The toxin RelE2, from bacteria, presents a binder with a mixed chemical problem. The site runs along a short strand and across helices, where greasy side chains lie beside arginines, aspartates and other polar groups. A partner has to cover the nonpolar surface while leaving those polar neighbours with water or something suitable to pair with.

Target sequence: MPIVWLPAAVQDIIHIRTYISDNDPVSARNVAQRIDQSVSNLAKMPNMGRPGRLLGTRELVVSGTPYLAVYRVQNSRVEILRVLHGRQPFPDNDTI

Starting design, a 63-residue minibinder with three helices: NPEIDRLLRIFERKLNAGDFTGLFSLVEAAFEAAEASPDPGAVRDAGRRRSAIVRDYMRRAAQ

Here is the predicted structure of the unmutated complex.
């Protein structure tokens, strides 16, 4: 099942990568790698994540990081909607 | 940096066409190229340019 990163999730990744790189470029690469690895598993096991706080979404905790991926399975694709810090207030429906 | 510029053009073209496949890989490739650059500001500049592209797209898509 193909994985697509929607624009808001791409924006989240850009912000995370840039933010960490300012302080620790090695950690920035490691976090990106963990996000990629965890999300890639959804291609084979799209139901790995828990049911999300927003109806119709699921949430995958990215192991070894403080982040989670908010996603949905739609149109025979895994659509990555957001990548959020676990302590971040959950965005409302208008931001997905 | 011509490699970063090339990757950003590919990214922008895909985004504008509504093709969201491979976007994560393109983001990572641009950051990897910026990290290999001797310019200490390259990573932040690549991030800002790409974020602007996404923000522009999202603004247009909301119209």
């Amino acid at each position: 099942m193909p994985i697509v990163w929607l624009p808001a999730a791409v924006q989240d990744i850009i912000h995370i990568r840039t933010y960490i790189s300012d302080n620790d470029p090695v950690s920035a690469r490691n976090v990106a790698q963990r996000i990629d690895q965890s999300v890639s598993n959804l291609a084979k096991m799209p139901n790995m994540g828990r049911p999300g706080r927003l109806l119709g979404t699921r949430e995958l905790v990215v192991s070894g990081t403080p982040y989670l991926a908010v996603y949905r399975v739609q149109n025979s694709r895994v659509e990555i909607l957001r990548v959020l810090h676990g302590r971040q207030p959950f965005p409302d429906n208008d931001t997905i | 940096n011509p490699e970063i510029d090339r990757l950003l053009r590919i990214f922008e073209r895909k985004l504008n066409a509504g093709d969201f496949t491979g976007l994560f890989s393109l983001v990572e490739a641009a950051f990897e190229a910026a990290e290999a650059s001797p310019d200490p500001g390259a990573v932040r500049d690549a991030g800002r340019r790409r974020s602007a592209i996404v923000r522009d797209y999202m603004r247009r898509a909301a119209q």

All structures and effects described here were computed, with predicted complexes judged at their interface, and none was measured. Each variant was built on the incumbent, the best design up to that point, and compared with it.

## Variant 1: F11Y

F11Y had a strongly negative predicted effect. In the binder's first helix, either ring rested against target V10, but binder S51 lost its backbone hydrogen bond to target Q11. The added hydroxyl may have suited this nonpolar spot poorly and disturbed the fit nearby.

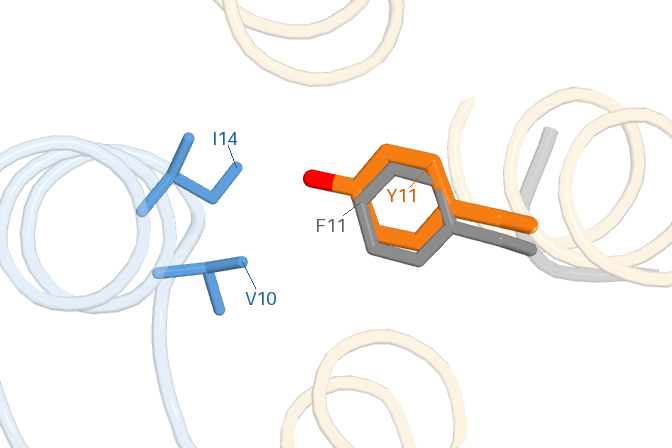
F11Y near target V10 and I14, with the old side chain in gray, the new one in orange and target residues in blue. Only one of the repeated predictions is pictured each time, with dashes for its possible hydrogen bonds; the discussion ignores those that don't recur across predictions.

## Variant 2: F20I+F24W+E32D

F20I+F24W+E32D was far inferior by the score, and no reliable binding arrangement emerged. Binder F20, in a loop, had covered target V4, L6 and P7, while F24 in the second helix had met target W5, I13 and D36. Binder E32 had only grazed target R17. Reshaping both aromatic contacts may have been too disruptive.

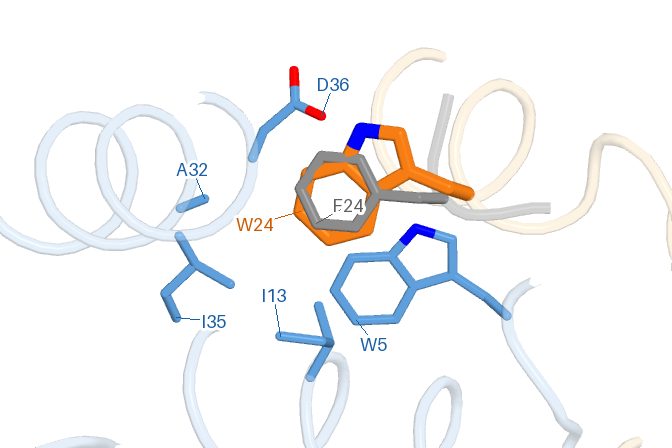
F24W among target W5, I13, A32, I35 and D36.

## Variant 3: E32D

E32D alone left predicted affinity essentially unchanged, and the incumbent stayed. The shorter acid formed salt bridges with target R17 and R29, where glutamate had hardly made contact. Exposed ion pairs often gain little once the cost of shedding water is paid, which could explain the tie.

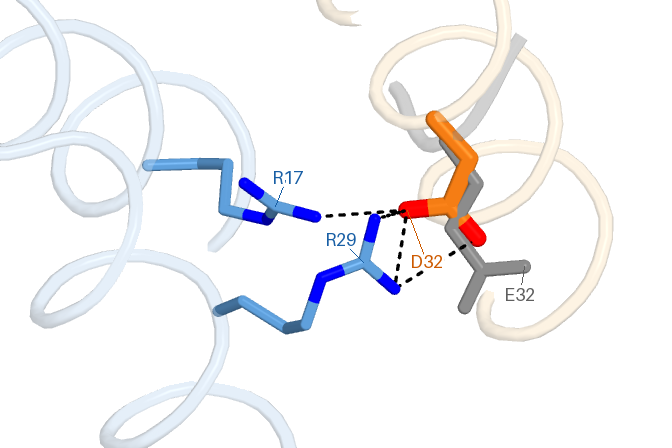
E32D beside target R17 and R29.

## Variant 4: F20N+L23Y+Y57W

F20N+L23Y+Y57W was expected to hurt badly, and the binder could not be placed with confidence. A polar amide replaced the loop's ring, while larger residues replaced binder L23, against target V10, and Y57, against target P7. Lost nonpolar cover and crowding were both plausible causes.

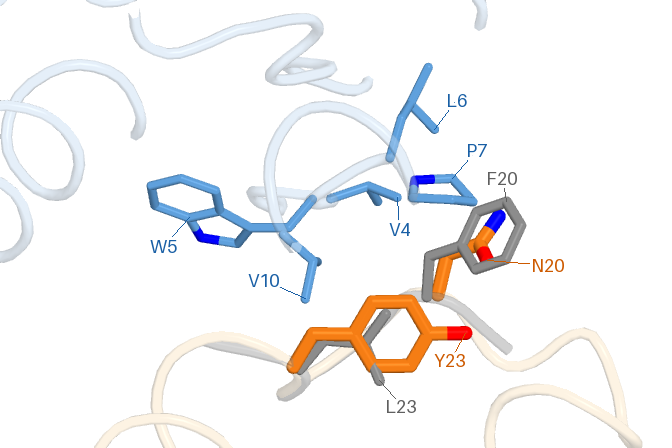
F20N and L23Y with target V4, W5, L6, P7 and V10.

## Variant 5: F20M

With F20M, predicted affinity was lower. Methionine still reached target V4 and P7 but let go of L6. A flexible chain apparently covered this patch less well than a flat ring, although both are hydrophobic.

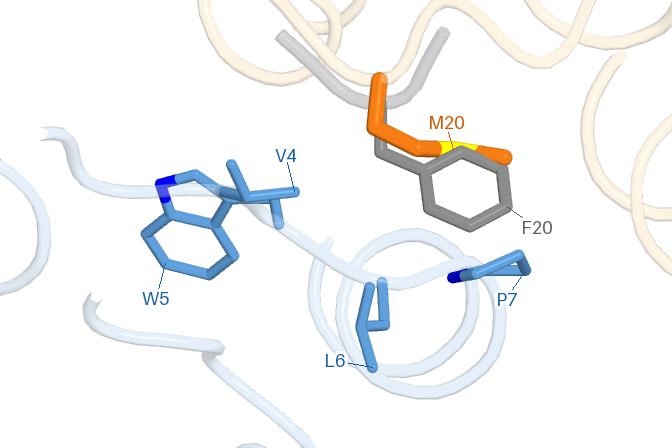
F20M next to target V4, W5, L6 and P7.

## Variant 6: E35Q

E35Q was inferior by the score. Binder E35, in the second helix, had formed salt bridges with target R17 and R29, whereas neutral glutamine merely brushed target D22. The pose shifted: binder F20 traded target L6 and P7 for W5, binder F11 left target V10, and binder S25 gained hydrogen bonding to target D36. The charge seemed to help hold the binder in register.

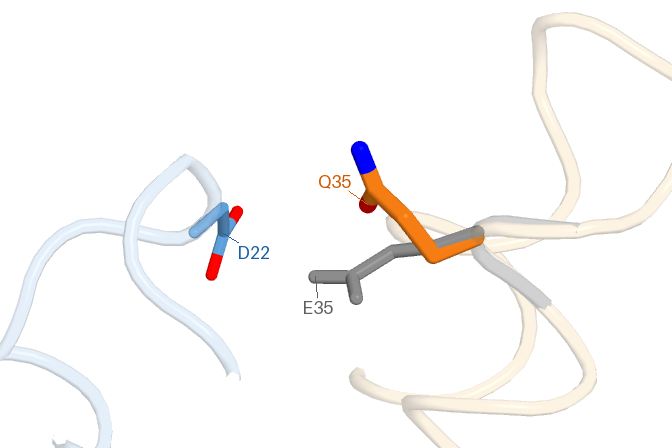
E35Q near target D22, with the old binder laid onto the new pose.

## Variant 7: V27I+F31D+E35D

The predicted effect of V27I+F31D+E35D was sharply negative, with no dependable pose. Binder V27 and F31 had both lain against target I14, with F31 also touching R17 and E35 pairing with the target's arginines. Putting a charge where a ring had covered isoleucine was a likely problem, though it was not tested alone.

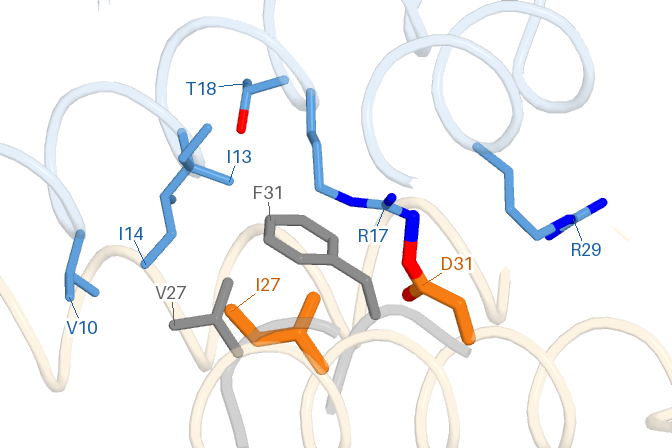
V27I and F31D around target V10, I13, I14, R17, T18 and R29.

## Variant 8: F20Y+R44K+A61M

F20Y+R44K+A61M was superior by the score and became the incumbent, carrying all three mutations forward. Binder Y20 kept target L6 and P7 but released V4. In the third helix, K44 preserved the salt bridge to target D22, and M61, like the alanine before it, made no lasting contact. Binder F24 and E28 newly reached target A32, suggesting a snugger second helix, but no single mutation could be credited.

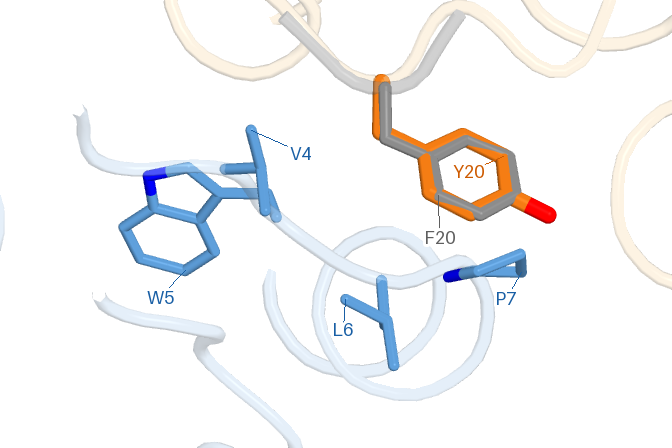
F20Y alongside target V4, W5, L6 and P7.

## Variant 9: F31W

F31W was expected to hurt. Phenylalanine had spanned target I14, R17 and T18, and tryptophan retained only R17 and T18. Binder E28 also slipped off target A32. The larger ring probably could not settle into the same space.

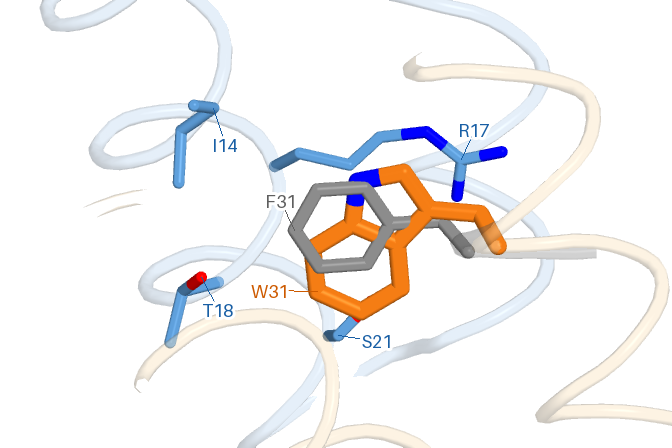
F31W with target I14, R17, T18 and S21.

## Variant 10: E35R+V54A+Y57R

Predicted affinity fell steeply with E35R+V54A+Y57R. Binder R35 gave up the salt bridges and placed a positive charge near target R29. In the third helix, V54 had touched target P7 and Q11, and Y57 had touched P7, but their replacements only skimmed the proline. Binder S51 also lost its hydrogen bonds to target Q11. New salt bridges from binder E32 to target R17 and R29 evidently did not compensate.

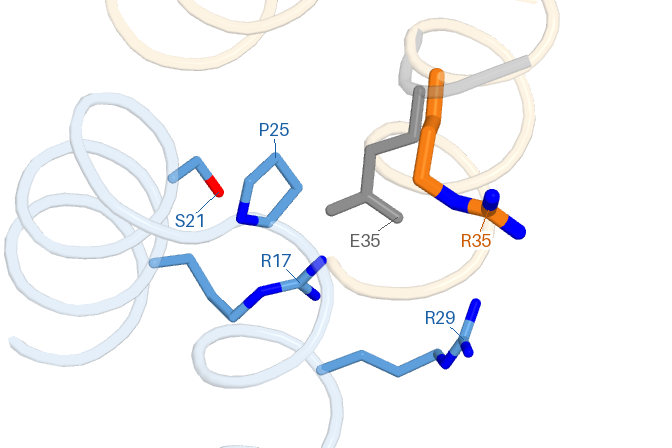
E35R near target R17, S21, P25 and R29.

## Variant 11: K44Y+G47Y+M58F

K44Y+G47Y+M58F, all in the third helix, proved far inferior by the score. Binder Y44 abandoned the salt bridge to target D22, and F58 kept target A8 but lost P7. Binder Y47 leaned on target I14, which glycine had scarcely reached. Contacts with target A32 and the backbone hydrogen bond to Q11 also vanished, so the added bulk may have wedged the surfaces apart.

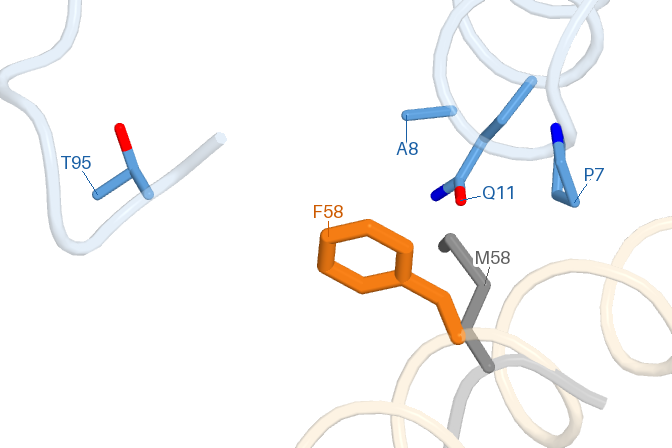
M58F with target P7, A8, Q11 and T95.

## Variant 12: E32A

E32A had a large positive predicted effect and was carried forward in the new incumbent. Both glutamate and alanine made only glancing contact with target R17, so the contacts did not explain the gain. Alanine favors helices, and removing an acid between binder E28 and E35 may have eased repulsion within the binder.

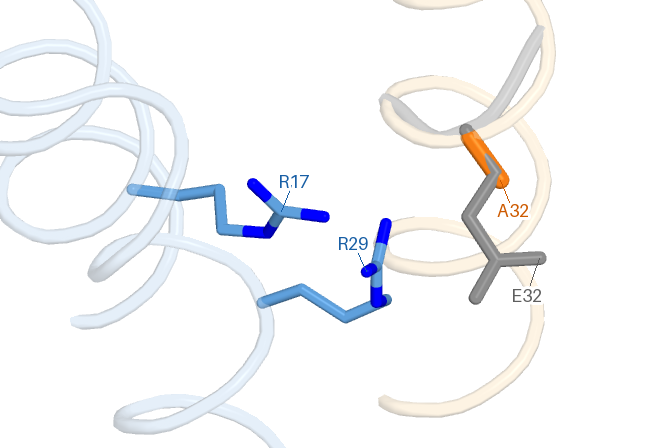
E32A beside target R17 and R29.

## Variant 13: Y20F+F31H+E35D

Y20F+F31H+E35D was expected to hurt considerably. Binder F20 still covered target L6 and P7 but lacked the backbone hydrogen bond to W5 that Y20 made in the incumbent. Binder H31 hydrogen-bonded to target R17 while losing I14 and T18, and the salt bridge from binder position 35 moved from target R17 to R29. Reduced cover of target I14 may have contributed.

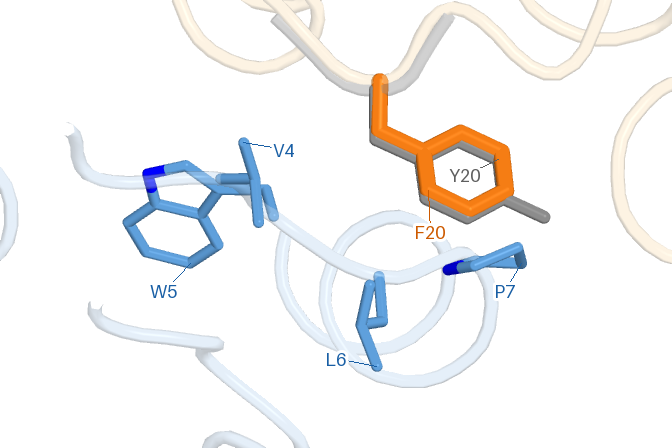
Y20F next to target V4, W5, L6 and P7.

## Variant 14: E35D

E35D by itself was about level by the score and was not kept. Aspartate paired with target R17 and R29, where glutamate now paired only with R17, and binder K44 sat less closely against target D22. Charge seemed to matter more here than length. The tie also pointed suspicion at the other mutations in variants 7 and 13.

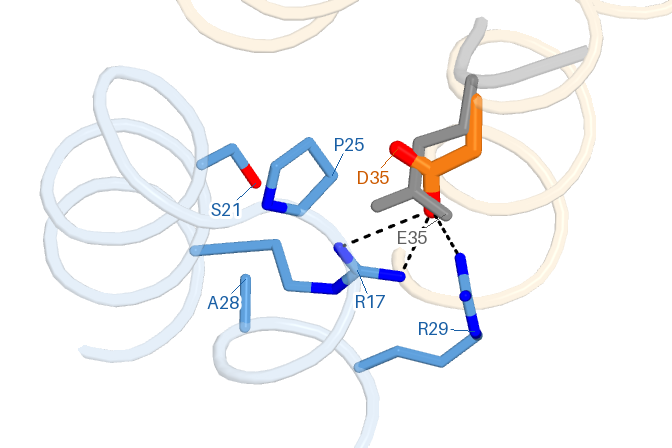
E35D among target R17, S21, P25, A28 and R29.

## Variant 15: V27F+E28R+E35N

V27F+E28R+E35N gave a much lower predicted affinity, and its placement was uncertain. Binder E28 and E35 had each formed a salt bridge with target R17. The mutations reversed one charge, erased the other and put a bulky ring where binder V27 had fitted against target I14. Repulsion and crowding could both have played a part.

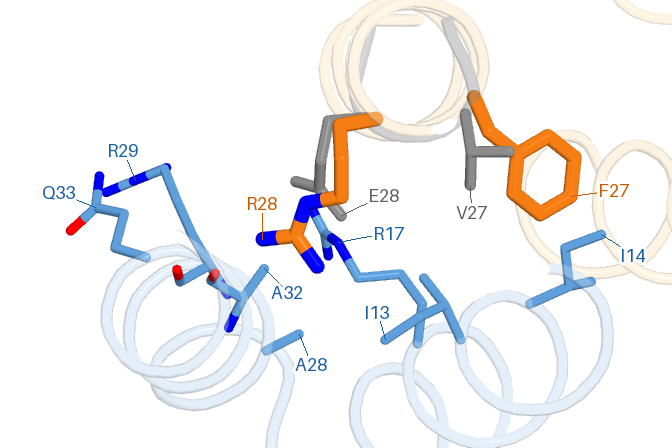
V27F and E28R laid onto the earlier design's pose, near target I13, I14, R17, A28, R29, A32 and Q33.

## Variant 16: F24Y

The predicted effect of F24Y was roughly neutral, so phenylalanine remained. Tyrosine touched the same target residues, W5, I13 and D36, although binder Y20 lost its backbone hydrogen bond and binder E28 loosened against target R17 and A32. A hydroxyl was perhaps tolerable because this patch has a polar edge.

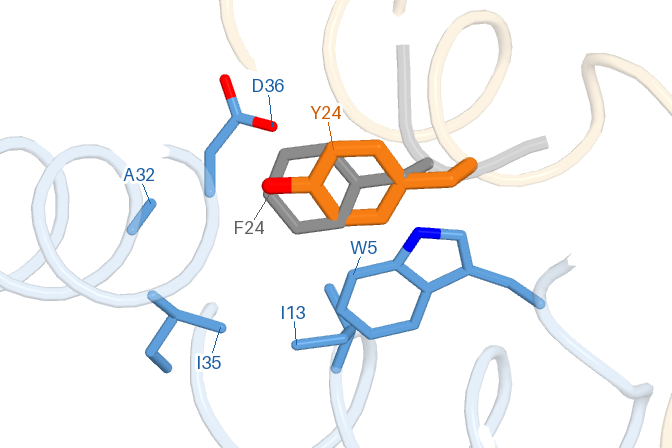
F24Y among target W5, I13, A32, I35 and D36.

## Variant 17: F31L

F31L came out far inferior by the score. Leucine held on to target R17 but reached neither I14 nor T18. Binder Y20 also lost its hydrogen bond to target W5, and binder E28 its contact with target A32. Since tryptophan had likewise lost I14, this position appeared to need phenylalanine's particular shape.

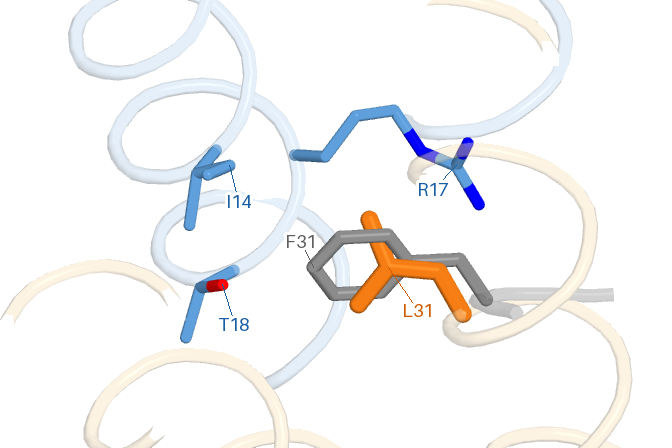
F31L facing target I14, R17 and T18.

## Variant 18: F11L+G47F+M58F

For F11L+G47F+M58F, the predicted effect was heavily negative. Binder L11 made only faint contact with target V10, and F58 kept target P7 and A8 but dropped Q11. Binder F47 gained target I14 and T18, and binder R48 paired with target D22, yet binder R50 lost its hold on target I14. The new ring may have displaced existing packing.

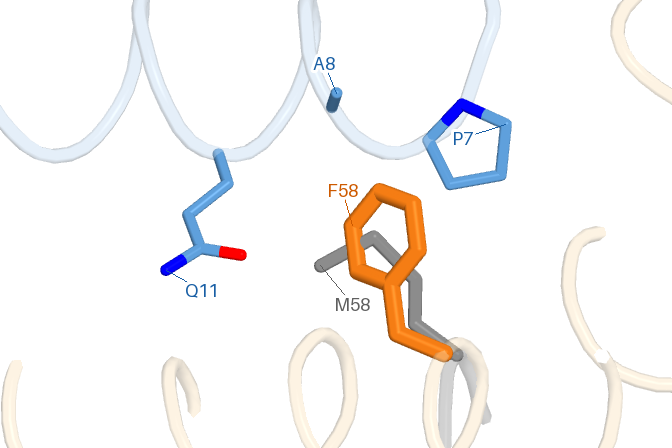
M58F beside target P7, A8 and Q11.

## Variant 19: V43R+K44Q+R55Y

V43R+K44Q+R55Y was expected to hurt severely, and it yielded no trustworthy pose. Binder V43 and R55 had been marginal contacts, near target S21 and Q11 respectively, while binder K44 had paired with target D22. Losing that salt bridge was one possible cause, as was the extra bulk at position 43.

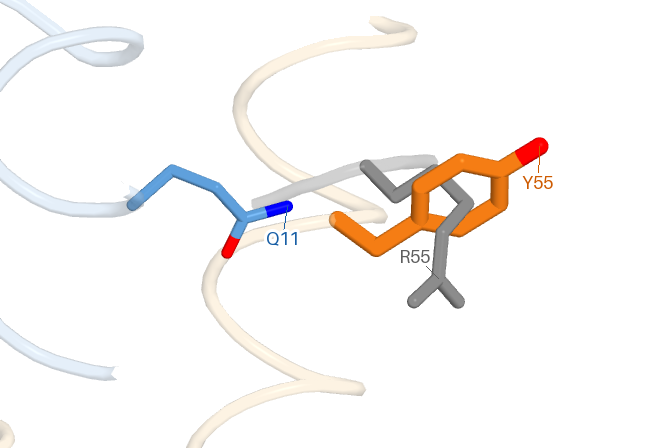
R55Y near target Q11, with the variant laid onto the earlier design's pose.

## What this target wants

The best design overall was variant 12, carrying F20Y+E32A+R44K+A61M. It was far superior to the start by the score, and its interface was predicted with confidence.

Final sequence: NPEIDRLLRIFERKLNAGDYTGLFSLVEAAFAAAEASPDPGAVKDAGRRRSAIVRDYMRRMAQ

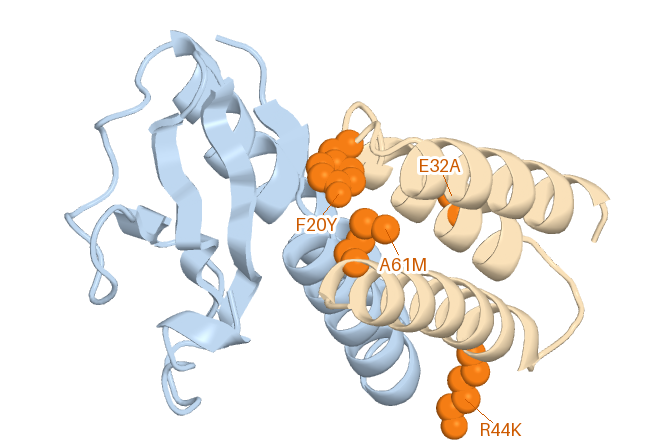
The whole final complex, with the target in pale blue, the binder in pale orange and side chains that differ from the start as orange spheres.

The predictions favored closely fitted cover of the target's nonpolar surface. That meant phenylalanine at binder position 11 against target V10, an aromatic ring at 20 over target L6 and P7, phenylalanine or tyrosine at 24 by target W5 and I13, and phenylalanine at 31 across target I14, R17 and T18. Binder L23, V27, V54, Y57 and M58 completed the cover, though none was changed alone.

Around that core, the predictions favored an acid at binder position 35 facing target R17, and alanine over an acid at 32. The best design also kept binder E28 paired with target R17, K44 paired with target D22, and S51 hydrogen-bonded to target Q11 and H15.

Changes to avoid, by these predictions, were a hydroxyl on the ring at binder position 11, methionine at 20, a larger or smaller hydrophobe at 31, and loss of the negative charge at 35. Large rings at 47 and 58 also fared poorly, though only in combination. Extra salt bridges were not enough to raise predicted affinity, and the favored designs kept the nonpolar fit intact.